# Nanobody changes against a Clostridium FeoC-like regulator

A lone tryptophan, set in a strand, marked the site on the FeoC-like transcriptional regulator from Clostridium. The site also took in a short loop and its flanking helices.

Target sequence: MLKKVLLFIKENGIFSDKGISEGLNLSLDLVKELKAQLIRMGYLEKDIEEKCKCSCAGCSKGCSGSIKNFTTWKITNKGLSLIK

Starting nanobody: QVQLVESGGGLVQAGGSLRLSCAASGYTSSIVAMGWFRQAPGKEREGVAAMGLRTGFTLYADSVKGRFTISRDKGKNTVYLQMDSLKPEDTATYYCAANTLSGSYTFRIQWGQGTQVTVSS

This is the structural model for those sequences.
Amino acid sequence: MLKKVLLFIKENGIFSDKGISEGLNLSLDLVKELKAQLIRMGYLEKDIEEKCKCSCAGCSKGCSGSIKNFTTWKITNKGLSLIK
Amino acid sequence: QVQLVESGGGLVQAGGSLRLSCAASGYTSSIVAMGWFRQAPGKEREGVAAMGLRTGFTLYADSVKGRFTISRDKGKNTVYLQMDSLKPEDTATYYCAANTLSGSYTFRIQWGQGTQVTVSS
Repeated sequence: MLKKVLLFIKENGIFSDKGISEGLNLSLDLVKELKAQLIRMGYLEKDIEEKCKCSCAGCSKGCSGSIKNFTTWKITNKGLSLIK
Repeated sequence: QVQLVESGGGLVQAGGSLRLSCAASGYTSSIVAMGWFRQAPGKEREGVAAMGLRTGFTLYADSVKGRFTISRDKGKNTVYLQMDSLKPEDTATYYCAANTLSGSYTFRIQWGQGTQVTVSS
């Protein structure tokens, strides 16, 4: 199950719960759990770009509400071994 | 790097149609998926449609299924969003996105600047 999810992500470049759910015919709840397991076991890493970082304590609204411009996902070497 | 340029937005009456285009340039061999997102004022950016460029897998938001169609030019990194039966609720800024793969299997999403779609009643 984990191998299939990781392979789907690698082949399609689609990380959304809905995309994986439809592509593999799995429930959304199961997809969320499987993705959490992939991260927890070190097969997949999620990184959130902090480009819009509001450093002033009282101005979180002052950063135009924009928190992220990029999301980075990485399949780790451990993850690559799983789907080889 | 990848650059994305959207076109085709505008003002249209409810029930009308628009076709959005997104042309990718630069290091386009790194692109594995392309898609469309939209954001209305005061709302979070939501996915509209996506396509895996290597597999042809397509995905649509439930709110647009049967009305919107994502497609691509074969051999090019240009994707289209055909939007039919438009509703005022479809009013938003539409962003093209590309998911790019670096040599260390890092996936990074690239965004266009957006094109405005306004649907009047």

All structures and binding effects here were computed, and none was measured. Numbering runs sequentially along each chain, without an antibody scheme. Each trial changed the baseline, the best binder so far.

## Trial 1: Ala33 to Gln

Binder Ala33, in CDR1, rested against Gly13 in the target's loop. The calculation disfavored glutamine, and the baseline stood. No reliable pose emerged, so contacts could not explain the result.

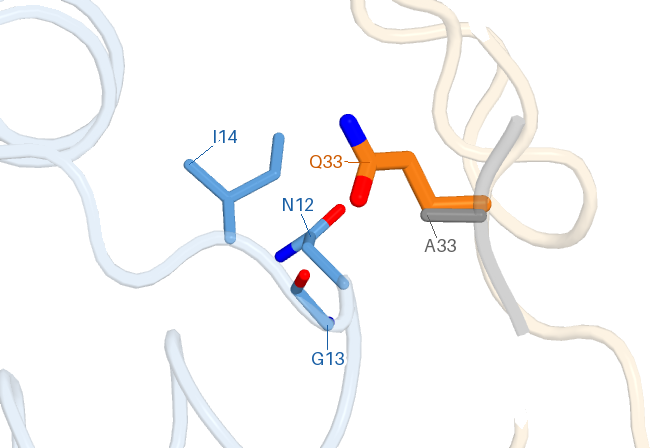
Ala33 to Gln near target Asn12, Gly13 and Ile14, with the old side chain gray, the new one orange and target residues blue. In every panel, a dashed line is a polar contact in that particular model; the text counts only contacts that most of the models share.

## Trial 2: Tyr105 to Leu

In CDR3, Tyr105 lay against target Lys10 and Leu80 and shared a backbone hydrogen bond with Ile75. The calculation was indifferent to leucine, so tyrosine stayed. Leucine kept that bond and touched target Ile75 and Leu80, suggesting that the ring was dispensable.

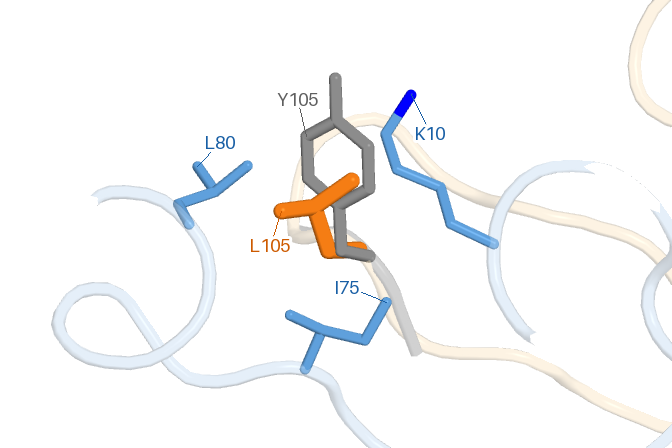
Tyr105 to Leu beside target Lys10, Ile75 and Leu80.

## Trial 3: Tyr105 to Gly

This change removed the same side chain from beside target Lys10 and Leu80. Glycine was favored and entered the baseline. The backbone bond to target Ile75 survived without the packing, so added flexibility may have suited CDR3 better than a bulky side chain.

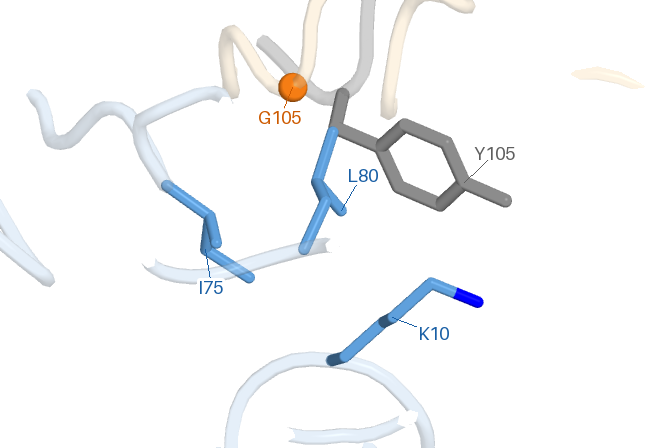
Tyr105 to Gly beside target Lys10, Ile75 and Leu80.

## Trial 4: Phe107 to Tyr

Phe107 of CDR3 nestled among target Ile9, Phe15, Trp73 and Ile75, its backbone bonding to Thr72 and Trp73. Tyrosine was disfavored and set aside. It hydrogen-bonded to the target's Lys10 backbone but stopped packing against Ile9 and Trp73. In this baseline, accommodating the hydroxyl perhaps displaced the ring.

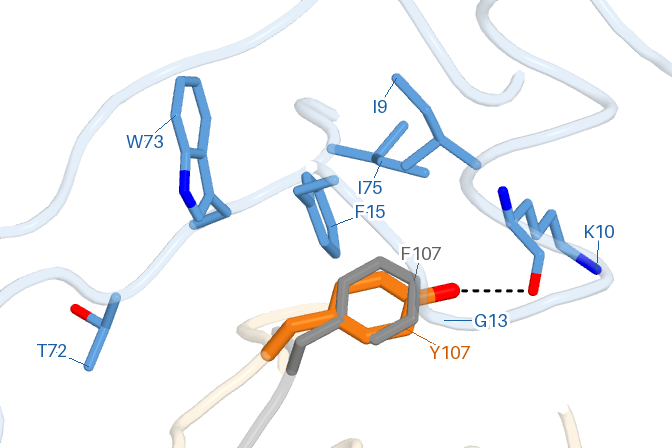
Phe107 to Tyr among target Ile9, Lys10, Phe15, Trp73 and Ile75.

## Trial 5: Val32 to Pro, Leu59 to Gln, Phe107 to Ile

Val32 in CDR1 touched target Gly13, Leu59 in CDR2 touched target Lys18 and Gly19, and binder Phe107 met the patch around target Phe15. The calculation strongly disfavored the combination, which was dropped. The binder could not be placed reliably, and no single change could be blamed.

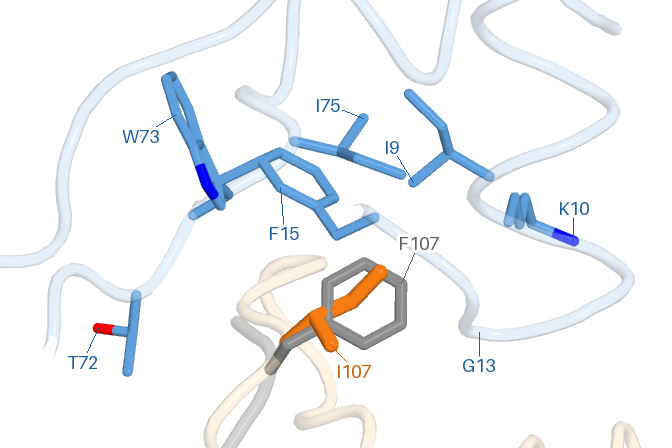
Phe107 to Ile near target Phe15, Trp73 and Ile75.

## Trial 6: Ala33 to Trp

Binder Ala33 offered only a methyl group to target Gly13. Tryptophan was disfavored, and alanine remained. Although it hydrogen-bonded to the Gly13 backbone, CDR2 lost packing against target Lys18, Gly19 and Glu22. Together with the glutamine result, this suggested little room for a large side chain.

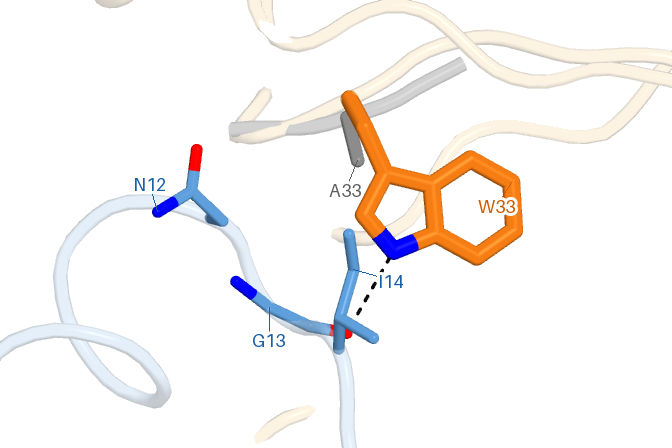
Ala33 to Trp beside target Asn12, Gly13 and Ile14.

## Trial 7: Ala50 to Val

Ala50 of CDR2 only grazed target Ile14. Valine came out level with the baseline and was not adopted. It packed against Ile14, but binder Phe57 lost contact with target Gly19, possibly cancelling the gain.

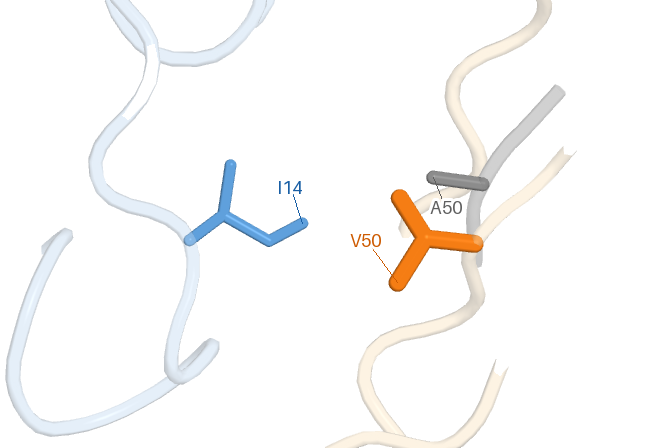
Ala50 to Val next to target Ile14.

## Trial 8: Gly52 to Ser, Thr106 to Arg, Phe107 to Tyr

Gly52 in CDR2 brushed target Asn12 and Ile14, Thr106 in CDR3 brushed target Trp73 and Lys74, and binder Phe107 occupied its hydrophobic patch. The calculation favored the set, which became the baseline.

Ser52 hydrogen-bonded to the target's Asn12 backbone. Arg106 formed a salt bridge with target Glu45 and a hydrogen bond with Thr72, while Tyr107 held target Phe15 and Trp73. Binder Arg54 also bonded to the target's Lys10 backbone. These polar gains may have outweighed the lost bond between binder Gly105 and target Ile75, though this trial could not apportion credit.

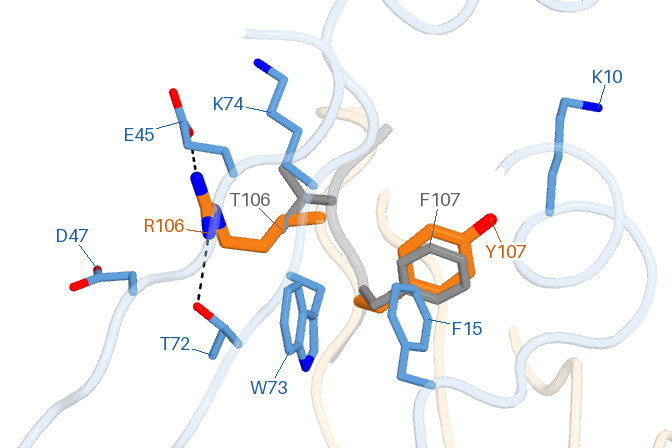
Phe107 to Tyr and Thr106 to Arg with target Phe15, Glu45, Thr72 and Trp73.

## Trial 9: Asn99 to Tyr

Asn99 in CDR3 hydrogen-bonded to the backbone of target Gly13. Tyrosine was disfavored, so asparagine stayed. The bond vanished, and binder Arg106 lost its hold on target Thr72. A short amide probably met the loop at a distance the long ring could not match.

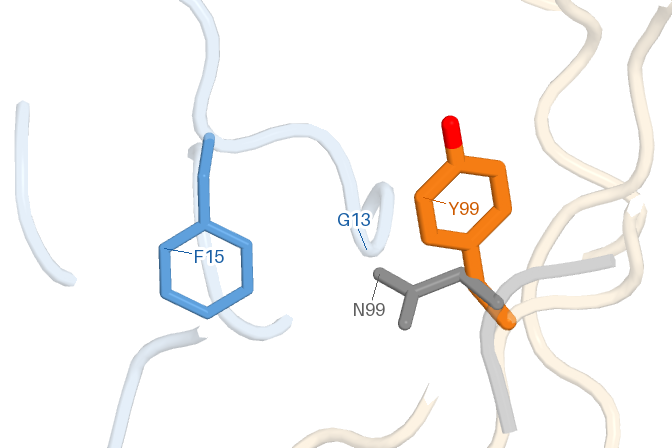
Asn99 to Tyr near target Gly13 and Phe15.

## Trial 10: Leu59 to Phe

Binder Leu59 leaned on Lys18 and Gly19 in a target helix. Phenylalanine was favored by the calculation and carried forward. It kept those contacts and reached target Ile14 and Ser16, while binder Phe57 regained target Glu22. The broad ring apparently spanned helix and loop, where Gly19's lack of a side chain left room.

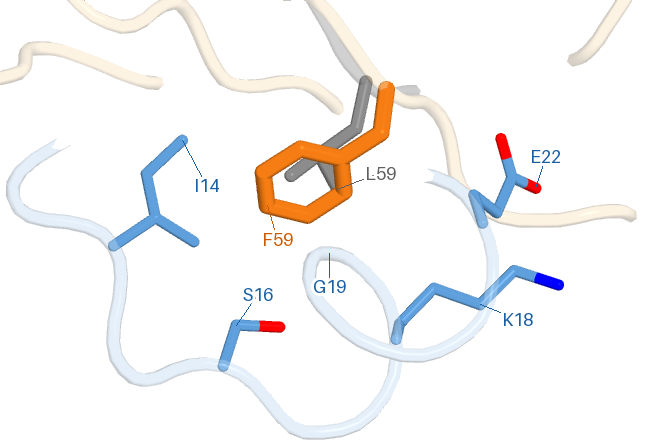
Leu59 to Phe with target Ile14, Ser16, Lys18 and Gly19.

## Trial 11: Thr55 to Glu

Thr55 of CDR2 touched and hydrogen-bonded to target Asn12. Glutamate was strongly disfavored and discarded. It gave up those contacts and sat near target Glu11, and binder Ser52 switched its bond from the backbone of Asn12 to the side chain. Charge repulsion likely compounded the disturbed hydrogen bonding.

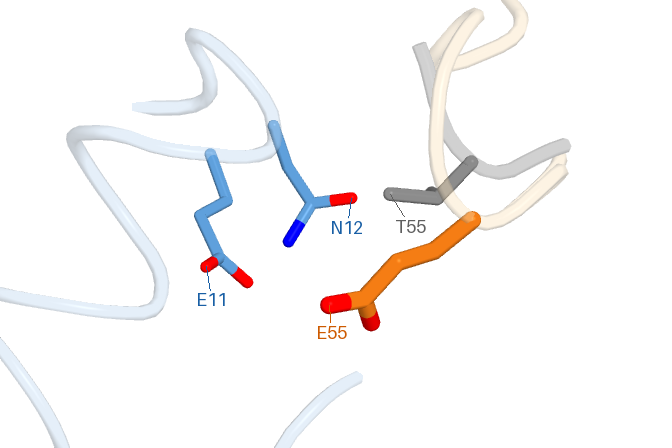
Thr55 to Glu beside target Glu11 and Asn12.

## Trial 12: Ser104 to Glu

Ser104 in CDR3 made only glancing contact with target Lys74. The calculation disfavored glutamate, and serine remained. Glutamate itself hardly engaged the target, but binder Arg106 left target Glu45 for Asp47, lost its Thr72 bond and neared the positive Lys74. The cost may therefore have been indirect.

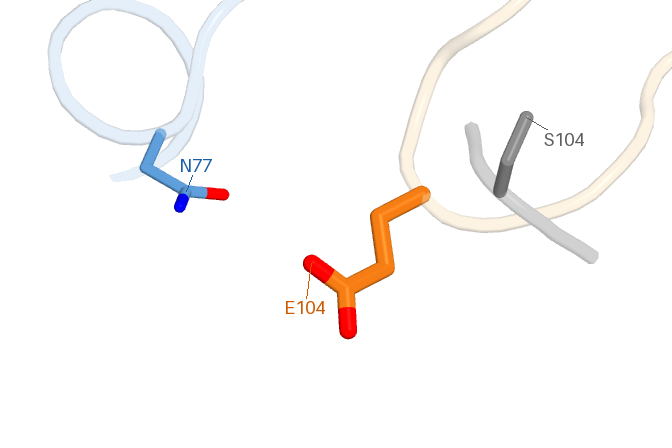
Ser104 to Glu near target Asn77, with the old binder laid onto the new pose.

## Trial 13: Tyr107 to Phe

Binder Tyr107 lay against target Phe15 and Trp73, pairing backbones with the latter. Restoring phenylalanine was strongly disfavored, so tyrosine stayed.

Phenylalanine added contacts with target Ile9, Gly13 and Ile75, so local packing did not explain the result. In CDR2, however, Ser52 lost the target's Asn12 backbone, Thr55 stopped packing against Asn12, and Phe59 left target Lys18. Since trial 4 had shown the opposite preference, the hydroxyl's value seemed to depend on the changes adopted in between.

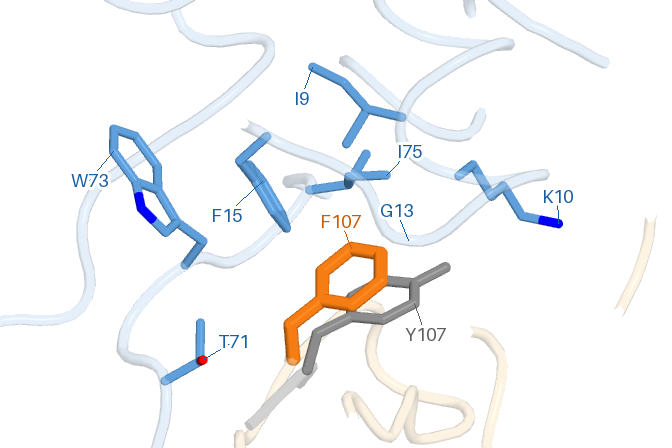
Tyr107 to Phe among target Ile9, Gly13, Phe15, Trp73 and Ile75.

## Trial 14: Arg106 to Trp

Binder Arg106 paired with target Glu45 and hydrogen-bonded to Thr72. Tryptophan was neither favored nor disfavored, and arginine was retained. The indole spread over target Glu45 to Asp47 and Thr72 to Lys74, so broad packing across the strands plausibly made up for the polar bonds.

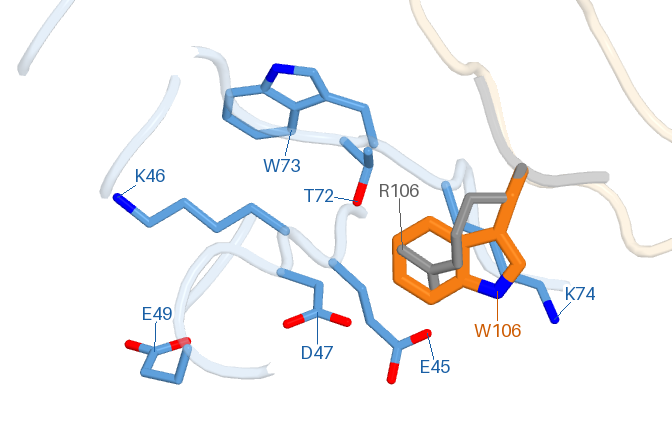
Arg106 to Trp with target Glu45, Asp47, Thr72 and Lys74.

## Trial 15: Thr58 to Pro, Phe59 to Leu, Gly103 to Glu

Thr58 in CDR2 and Gly103 in CDR3 had no lasting target contact, whereas Phe59 covered target Ile14, Ser16, Lys18 and Gly19. The calculation strongly disfavored the set, leaving the baseline intact. Leucine lost Ile14 and Ser16, and neither other new residue engaged the target. That loss probably contributed, and proline or glutamate may also have altered the binder's backbone.

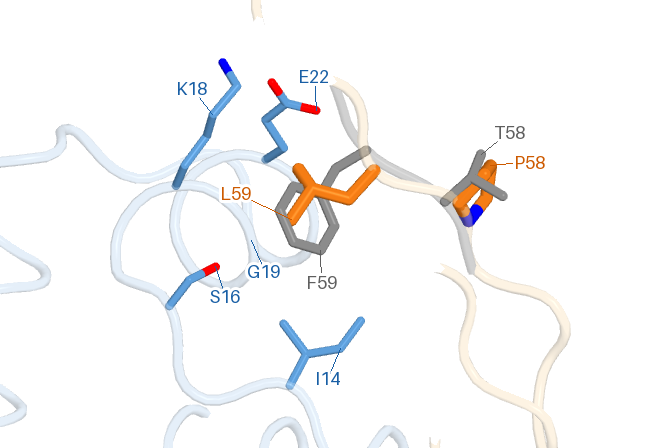
Phe59 to Leu and Thr58 to Pro with target Ile14, Ser16, Lys18 and Glu22.

## Trial 16: Phe59 to Val

Binder Phe59 bridged the target's loop and helix. Valine was disfavored and not kept. Like leucine, it touched target Lys18, Gly19 and Glu22 but missed Ile14 and Ser16, supporting the idea that reaching the loop mattered.

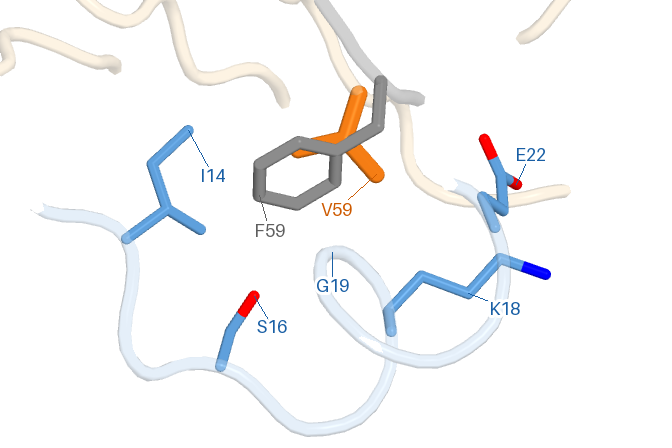
Phe59 to Val with target Ile14, Ser16, Lys18, Gly19 and Glu22.

## Trial 17: Ser52 to Gly, Phe57 to Leu, Asn99 to Gln

Binder Ser52 and Asn99 bonded to the target's backbone at Asn12 and Gly13, while Phe57 of CDR2 contacted target Phe8, Ile14, Gly19, Glu22 and Gly23. The combination was strongly disfavored and dropped. It gave no dependable pose, so the separate costs remained unknown.

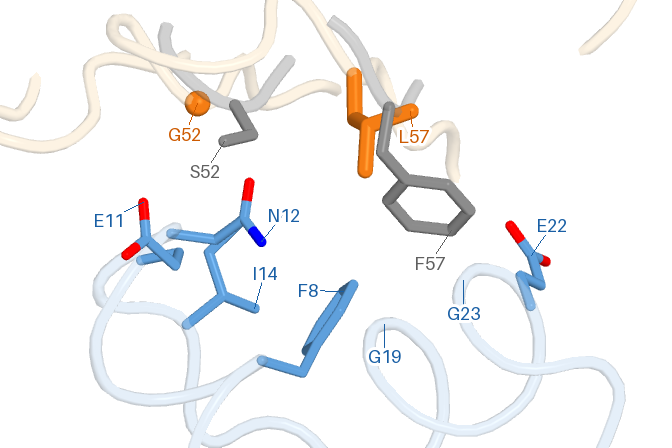
Phe57 to Leu and Ser52 to Gly near target Phe8, Asn12, Ile14 and Gly23.

## Trial 18: Arg108 to Leu

Arg108 in CDR3 formed a salt bridge with target Glu49 and touched Thr72. The calculation showed no clear preference, so arginine stayed. Leucine settled against target Phe70 and Thr72, perhaps trading the charge pair for comparable hydrophobic contact.

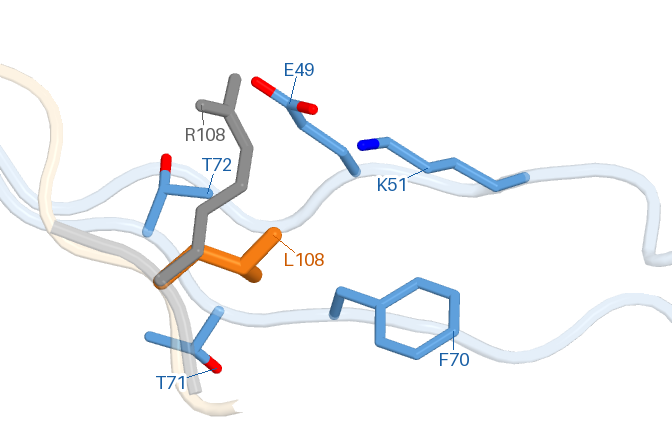
Arg108 to Leu near target Glu49, Phe70 and Thr72.

## Trial 19: Ser104 to Trp

Binder Ser104 skimmed target Lys74. Tryptophan was neutral in the calculation and was not adopted. It too scarcely reached Lys74, suggesting that its bulk lay outside the interface.

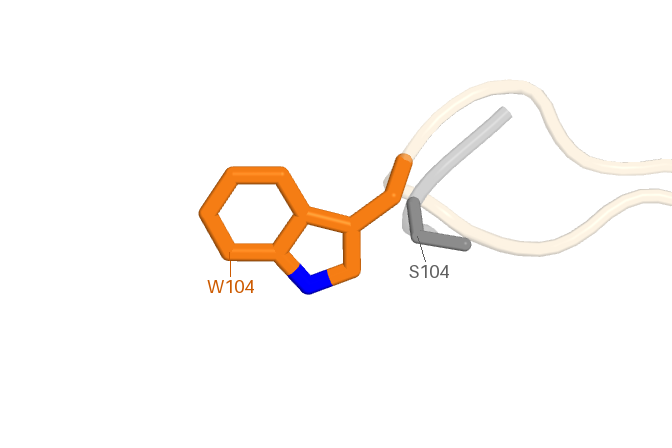
Ser104 to Trp, with no target residue close enough to draw.

## The resulting design

The best design was the baseline from trial 10, which the calculation strongly favored over the start. It carried Gly52 to Ser, Leu59 to Phe, Tyr105 to Gly, Thr106 to Arg and Phe107 to Tyr, and its interface was predicted with confidence.

Final nanobody: QVQLVESGGGLVQAGGSLRLSCAASGYTSSIVAMGWFRQAPGKEREGVAAMSLRTGFTFYADSVKGRFTISRDKGKNTVYLQMDSLKPEDTATYYCAANTLSGSGRYRIQWGQGTQVTVSS

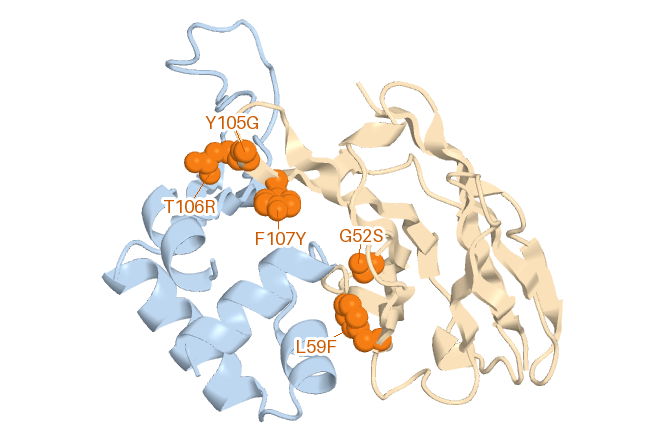
The final complex, with the target pale blue, the binder pale orange and side chains that differ from the start as orange spheres.

## What this target wanted from a binder

Around target Asn12 and Gly13, the predictions favored compact hydrogen-bonding residues, the binder's Thr55 and Asn99, alongside a small Ala33. Binder Ser52 fitted this pattern but was never tested alone. Across the target's loop and helix they favored an aromatic ring at binder position 59, beside Phe57, whose own contribution was not isolated.

Along the target's strands, they favored glycine at binder position 105 and an aromatic residue at 107, paired by its backbone with target Trp73. Tyrosine was preferred there only in the later baseline. Binder positions 106 and 108 accepted either salt bridges or hydrophobic packing, and extra bulk at 50 or 104 brought no gain.

The predictions argued against bulk at binder positions 33 and 99, smaller aliphatic residues at 59, and glutamate at 104 or, especially, at 55 beside target Glu11. Extra contacts at one position were no assurance of better predicted binding when CDR2 lost contacts elsewhere.